# A helical minibinder against the strands of uS17

Small ribosomal subunit protein uS17 from Acaryochloris marina offers a site where valines lie among hydroxyl-bearing and charged side chains, on strands and their adjoining loops. A binder has to cover the greasy parts without cutting off polar groups from water and leaving them unpaired. The starting point is a helical minibinder of 72 residues.

Target sequence: MAIKERIGVVVSDKMDKTVVVAVSNRVPHKKYGKIVGQTRRYKAHDEENACHVGDRVRIRESRPLSRTKRWAVTDVLVAANRP

Starting binder: SDELPRMLVMEAGEMMKQLETDEDYEEMLDILDNLIRFLRRQDQRNRVVRESLASIRRDRREVAAELRRRRQ

Predicted starting complex, target first:
């Protein structure tokens, strides 16, 4: 599949039509054979402002919408409780 | 319930390990502020919520202090 997808949790929803998604990877360290964690931050487009902090979402790589926004939210997999 | 505050603390800690540039620190500060705002709206009678908020506030202080040092 040529299009990349990631699953992560929304950690910022303050921007209009944009969320920051934290995506954690657990990868084996080749040299030492241990599992190490990496979390990366992705800015993703959220056209409807539907995502909120704590939601677990799927994002897909898209055409650059801006210099720093190359991803878009495709699904909200688990919605967090709202206050 | 308690899973989300714990998850947010874990993810913040992991993201702190990835900070390299001044811009990274600035972005992290904004993320931590948004998490603090979110946790403050949760039920403060819940110990996990209070402990999570304290943890994120500590992270924010560390990021702010480091950004200040980098700009000297």
């Amino acid at each position: 599949m040529a299009i990349k997808e990631r699953i992560g949790v929304v950690v910022s929803d303050k921007m209009d039509k944009t969320v920051v998604v934290a995506v954690s990877n657990r990868v084996p360290h080749k040299k030492y054979g241990k599992i190490v964690g990496q979390t990366r931050r992705y800015k993703a487009h959220d056209e409807e402002n539907a995502c909120h902090v704590g939601d677990r979402v799927r994002i897909r790589e898209s055409r650059p919408l801006s210099r720093t926004k190359r991803w878009a939210v495709t699904d909200v997999l688990v919605a967090a409780n709202r206050p | 319930s308690d899973e989300l505050p714990r998850m947010l603390v874990m993810e913040a800690g992991e993201m702190m390990k990835q900070l390299e540039t001044d811009e990274d620190y600035e972005e992290m500060l904004d993320i931590l502020d948004n998490l603090i705002r979110f946790l403050r709206r949760q039920d403060q009678r819940n110990r996990v919520v209070r402990e999570s908020l304290a943890s994120i506030r500590r992270d924010r202080r560390e990021v702010a202090a480091e950004l200040r040092r980098r700009r000297q």

Every structure, gain, loss and tie described here is a computational estimate, not a measurement. Each mutant is made from the best design so far, the incumbent, and compared with it.

## The rim of helices 1 and 2

In silico, the affinity of the Q18L/D22N mutant declines relative to the starting design. Binder Q18, on helix 1, only grazes target Q38 and T39, and binder D22, on helix 2, has no steady partner. The mutant cannot be placed on the target with confidence, and such sparse contacts do not explain why. Both mutations are dropped.

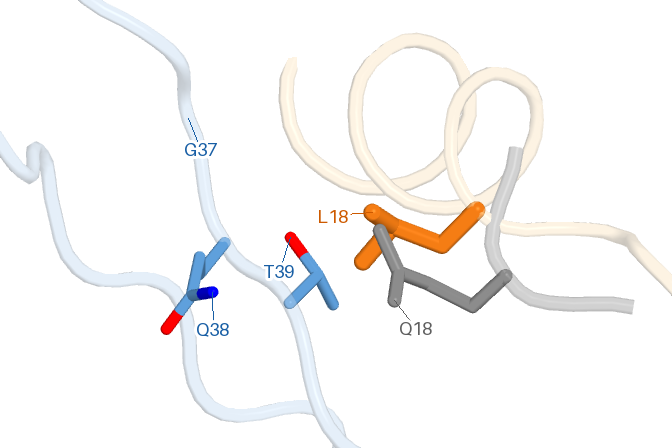
Q18L beside target G37, Q38 and T39, with the old side chain gray, the new one orange and target residues blue. The close-ups each come from a single predicted structure, whose polar contacts are dashed; the description keeps to bonds found in a majority of the models.

Taken as a pair, L4M/N34E appears binding-neutral in the prediction. Methionine rests on target G54 as leucine does. On helix 2, glutamate keeps the packing on target S12, adds packing on K14, and trades a hydrogen bond to the backbone of V11 for one to that of K14. It also sits near the like charge of target D13, and binder M15 loses touch with target V11. Gains and costs may cancel, and the incumbent stays.

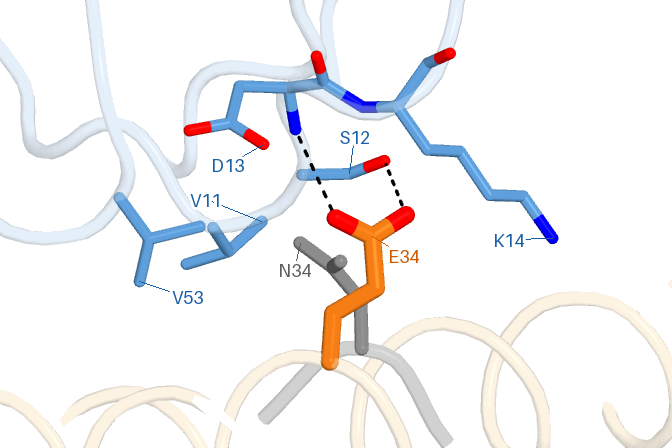
N34E with target V11, S12, D13, K14 and V53.

Introducing L4F/D30L decreases the binder's predicted affinity. In the incumbent, L4 lies against target G54, while D30 packs against target K14 and forms a salt bridge with it. No reliable pose emerges for the mutant. Leucine cannot pair with lysine's charge, and phenylalanine may be too bulky, but the effects cannot be separated.

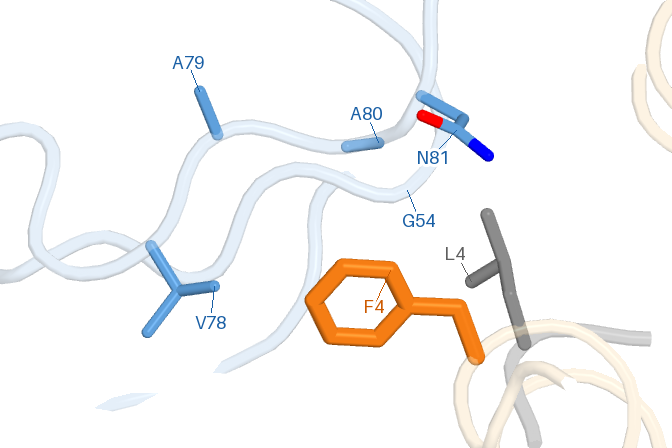
L4F with target G54, V78, A79, A80 and N81.

The likely effect of Q18L alone is weaker modelled binding. The placement is again uncertain, so this mutation is enough to cause a loss without D22N. A polar side chain may suit the neighborhood of target Q38 and T39, although the light contact is thin evidence.

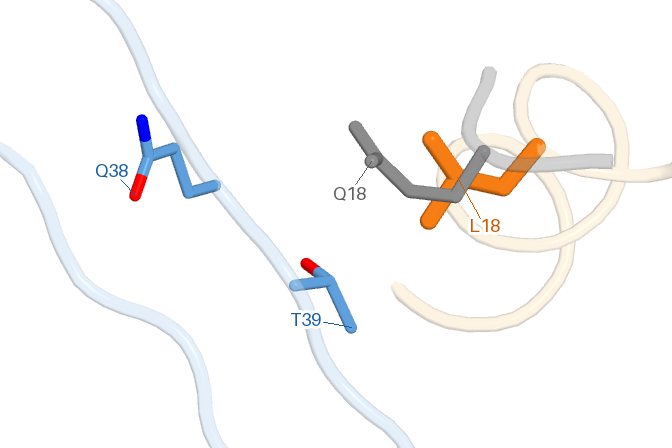
Q18L near target Q38 and T39.

The computed verdict on D24T is reduced binding. Binder D24, on helix 2, forms a salt bridge with target R41. The mutant has no dependable pose, plausibly because neutral threonine cannot replace that attraction. The starting design remains the incumbent.

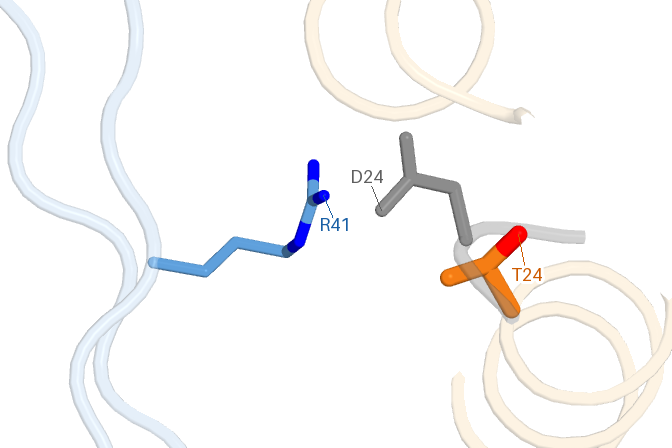
D24T and target R41.

## The strand-facing surface and the helix beyond it

Should the binder carry E11R, its affinity is expected to rise sharply. On helix 1, the original glutamate hydrogen-bonds to target S24 and T39. Arginine keeps the bond to S24 and packs against both residues. Binder E14 also joins the interface, lying on target G37 and hydrogen-bonding to T39. The longer side chain probably covers the strands better while its neighbor takes over the polar contact with T39. E11R is carried forward.

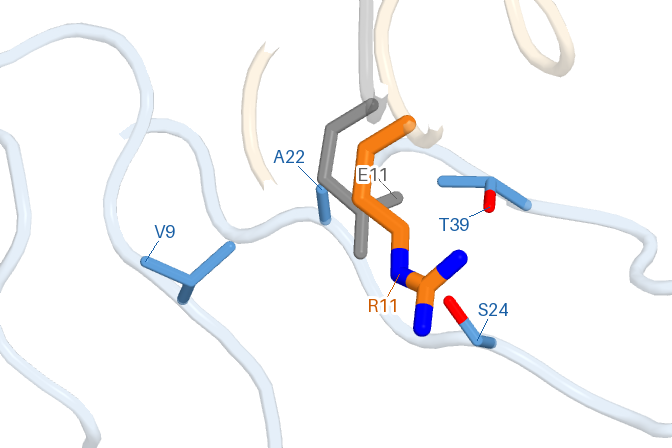
E11R with target V9, A22, S24 and T39.

In silico, the affinity of D30E/L35I falls below that of the new incumbent. Binder D30 has a salt bridge to target K14, which glutamate hardly contacts. Binder L35 sits on target V11, which isoleucine only brushes. Both mutations preserve chemical class but alter geometry, and either could account for the loss.

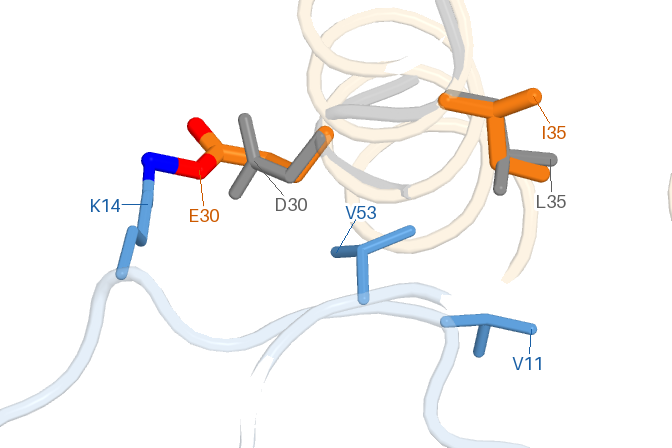
D30E and L35I with target V11, K14 and V53.

Taken on its own, E62D appears to leave predicted binding unchanged. Neither acid has a steady target contact from this position on helix 3. Binder E14 picks up packing on target T39 with no evident benefit, and the mutation is not kept.

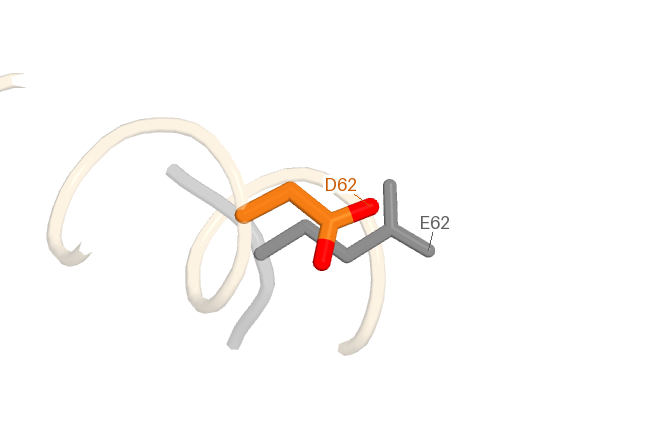
E62D, with no target residue close enough to be drawn.

Introducing M7V/E14L greatly decreases computed affinity. On the incumbent's helix 1, M7 covers target V9, and E14 engages target G37 and T39. The mutant yields no trustworthy complex. Valine may be too short to reach V9, and the leucine side chain cannot hydrogen-bond to T39, so both mutations are suspects.

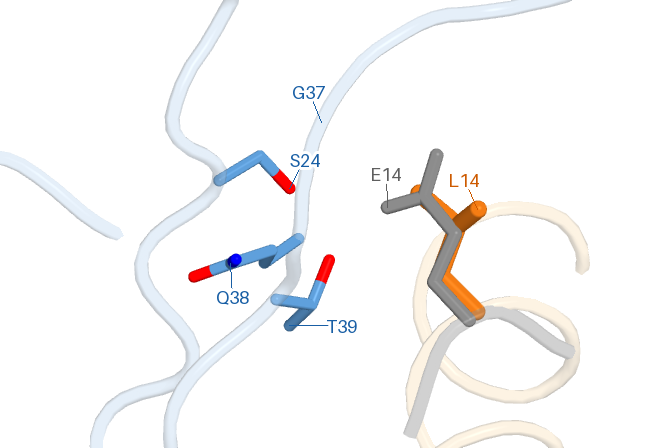
E14L with target S24, G37, Q38 and T39.

## Around target S12, K14 and R41

The predicted effect of T21D/N34S is stronger binding. Binder position 21, in a loop, has no steady target contact before or after. In the incumbent, N34 merely packs on target S12, whereas serine both packs and hydrogen-bonds there. Binder E14 also gains packing on target T39. The serine pairing is a plausible cause, but an indirect contribution from D21 cannot be excluded. Both mutations join E11R in the incumbent.

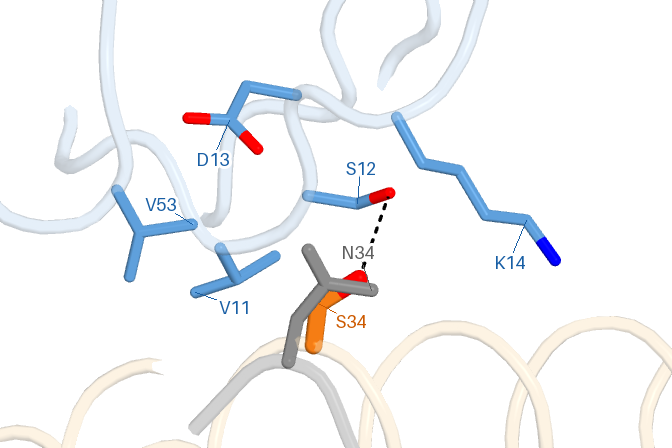
N34S with target V11, S12, D13, K14 and V53.

The modelled verdict on D30E/V49G is much reduced binding, with no confident placement. Binder V49, on helix 3, has no lasting target contact, though glycine could loosen that helix. Lengthening binder D30 may upset its salt bridge to target K14, as in the earlier mutant containing D30E.

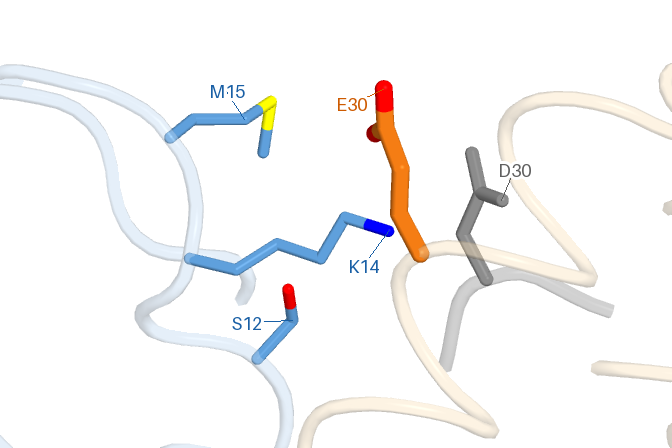
D30E with target S12, K14 and M15.

Should the binder carry E14Y/E27R, its affinity is expected to fall steeply. The incumbent's E14 fits against target G37 and T39, and its E27 forms a salt bridge with target R41. Without a reliable mutant pose, the explanation is inference: tyrosine may crowd the strand, and arginine would face a like charge.

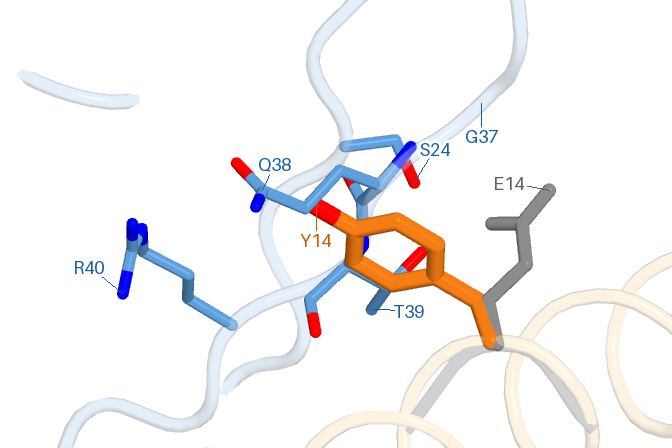
E14Y laid onto the earlier design's pose, with target S24, G37, Q38, T39 and R40.

## Target V11 and its surroundings

In silico, the affinity of L35I/V49G is on par with the incumbent's. Here isoleucine maintains the packing on target V11, and binder position 49 stays out of contact. Binder R41 gains a contact with target P83, while binder R11 loses its hydrogen bond to target S24. The pair is not kept. Its tolerance points to D30E as the likelier liability in D30E/L35I and D30E/V49G, though neither isolates it.

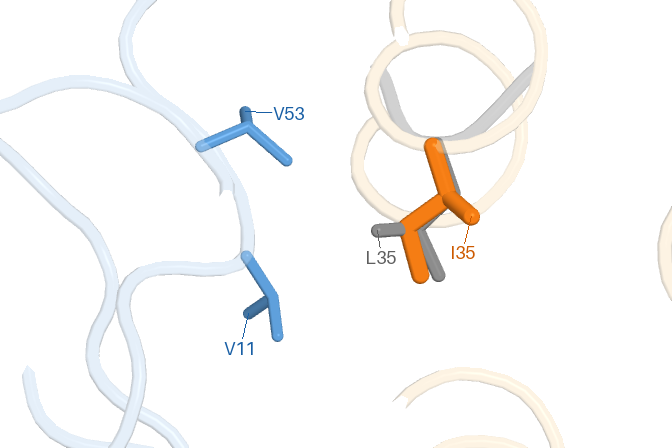
L35I with target V11 and V53.

Taken on its own, L35Q appears to strongly disfavor modelled binding. Leucine rests on target V11, but glutamine scarcely meets it. Binder R11 and E14 also lose their packing on target S24 and T39, respectively, and a new contact between binder L8 and target V53 does not compensate. Since isoleucine can be tolerated, position 35 seems to need hydrophobic character more than one exact shape.

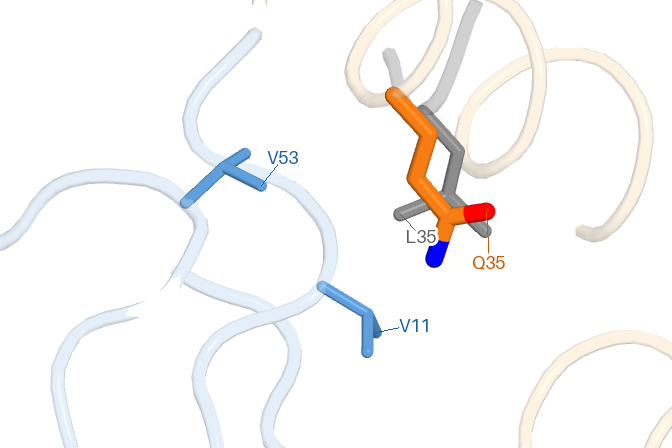
L35Q with target V11 and V53.

Introducing D24F/E27W sharply lowers predicted affinity and leaves the pose unresolved. Both binder acids pair with target R41 in the incumbent. Aromatic rings can stack against arginine, but here they seem a poor substitute for negative charge, consistent with the loss from D24T.

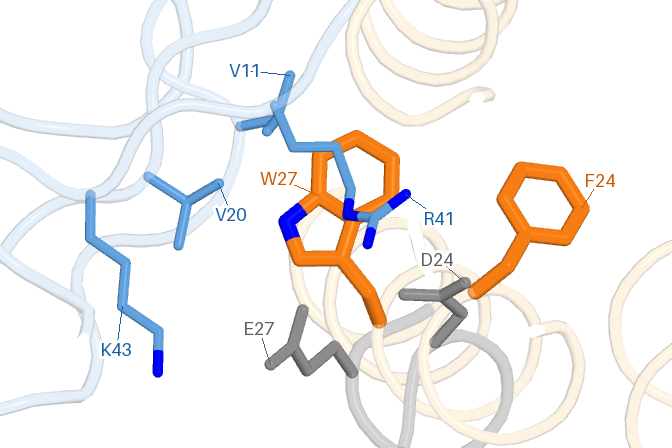
D24F and E27W laid onto the earlier design's pose, with target V11, V20, R41 and K43.

The expected effect of R11L/E27G is far weaker binding. No dependable complex is found. Leucine cannot reproduce the hydrogen bond from binder R11 to target S24, while glycine removes a salt bridge to target R41 and may destabilize helix 2. The share of each is unknown.

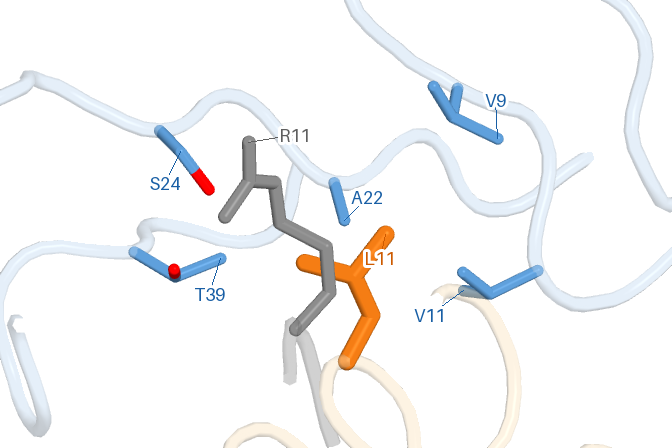
R11L with target V9, V11, A22, S24 and T39.

The computed verdict on I31L is greatly reduced binding. Binder I31, on helix 2, nestles against target V11, V20 and R41, and the mutant cannot be confidently positioned. Leucine has the same size and similar hydrophobicity, so the fit probably depends on isoleucine branching closer to the backbone.

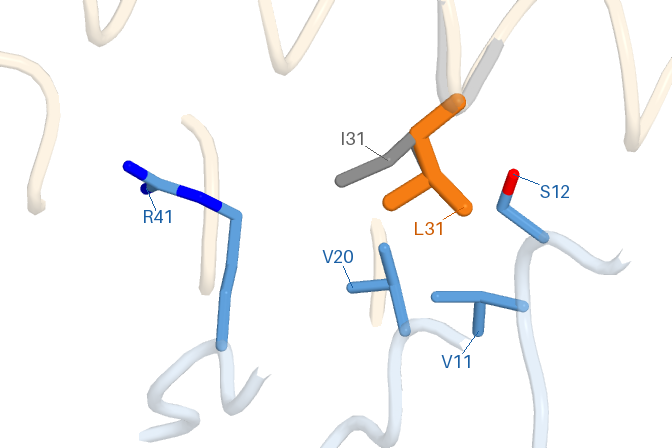
I31L laid onto the earlier design's pose, with target V11, S12, V20 and R41.

## The whole interface

The best design is E11R/T21D/N34S, which has a confidently modelled interface and is predicted to bind far better than the start.

Final binder: SDELPRMLVMRAGEMMKQLEDDEDYEEMLDILDSLIRFLRRQDQRNRVVRESLASIRRDRREVAAELRRRRQ

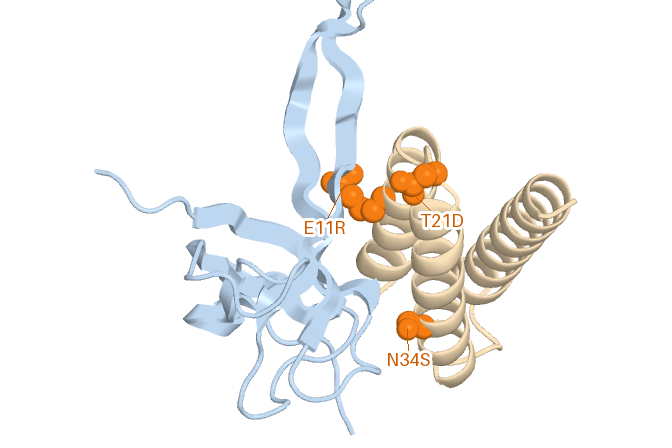
The final complex, with the target pale blue, the binder pale orange and the side chains that differ from the start as orange spheres.

The predictions favor a hydrophobic center over target V11, made of binder M15, isoleucine at 31 and an aliphatic residue at 35. Binder L4, M7 and F38 extend the cover to target G54, V9 and V53, although their individual importance is untested.

Around that center, they favor polar side chains of suitable reach. Arginine at binder position 11, against target S24 and T39, gives the clearest gain, with binder E14 alongside. Acids at binder positions 24 and 27 complement target R41, and aspartate at 30 suits target K14. Serine at binder position 34 bonds to target S12 and is favored together with T21D.

The predictions argue against removing or reversing those acidic charges, placing glutamine at 35, or placing leucine at 18. Even conservative swaps call for care at this site: I31L, and probably D30E, keep the chemistry yet lose predicted affinity.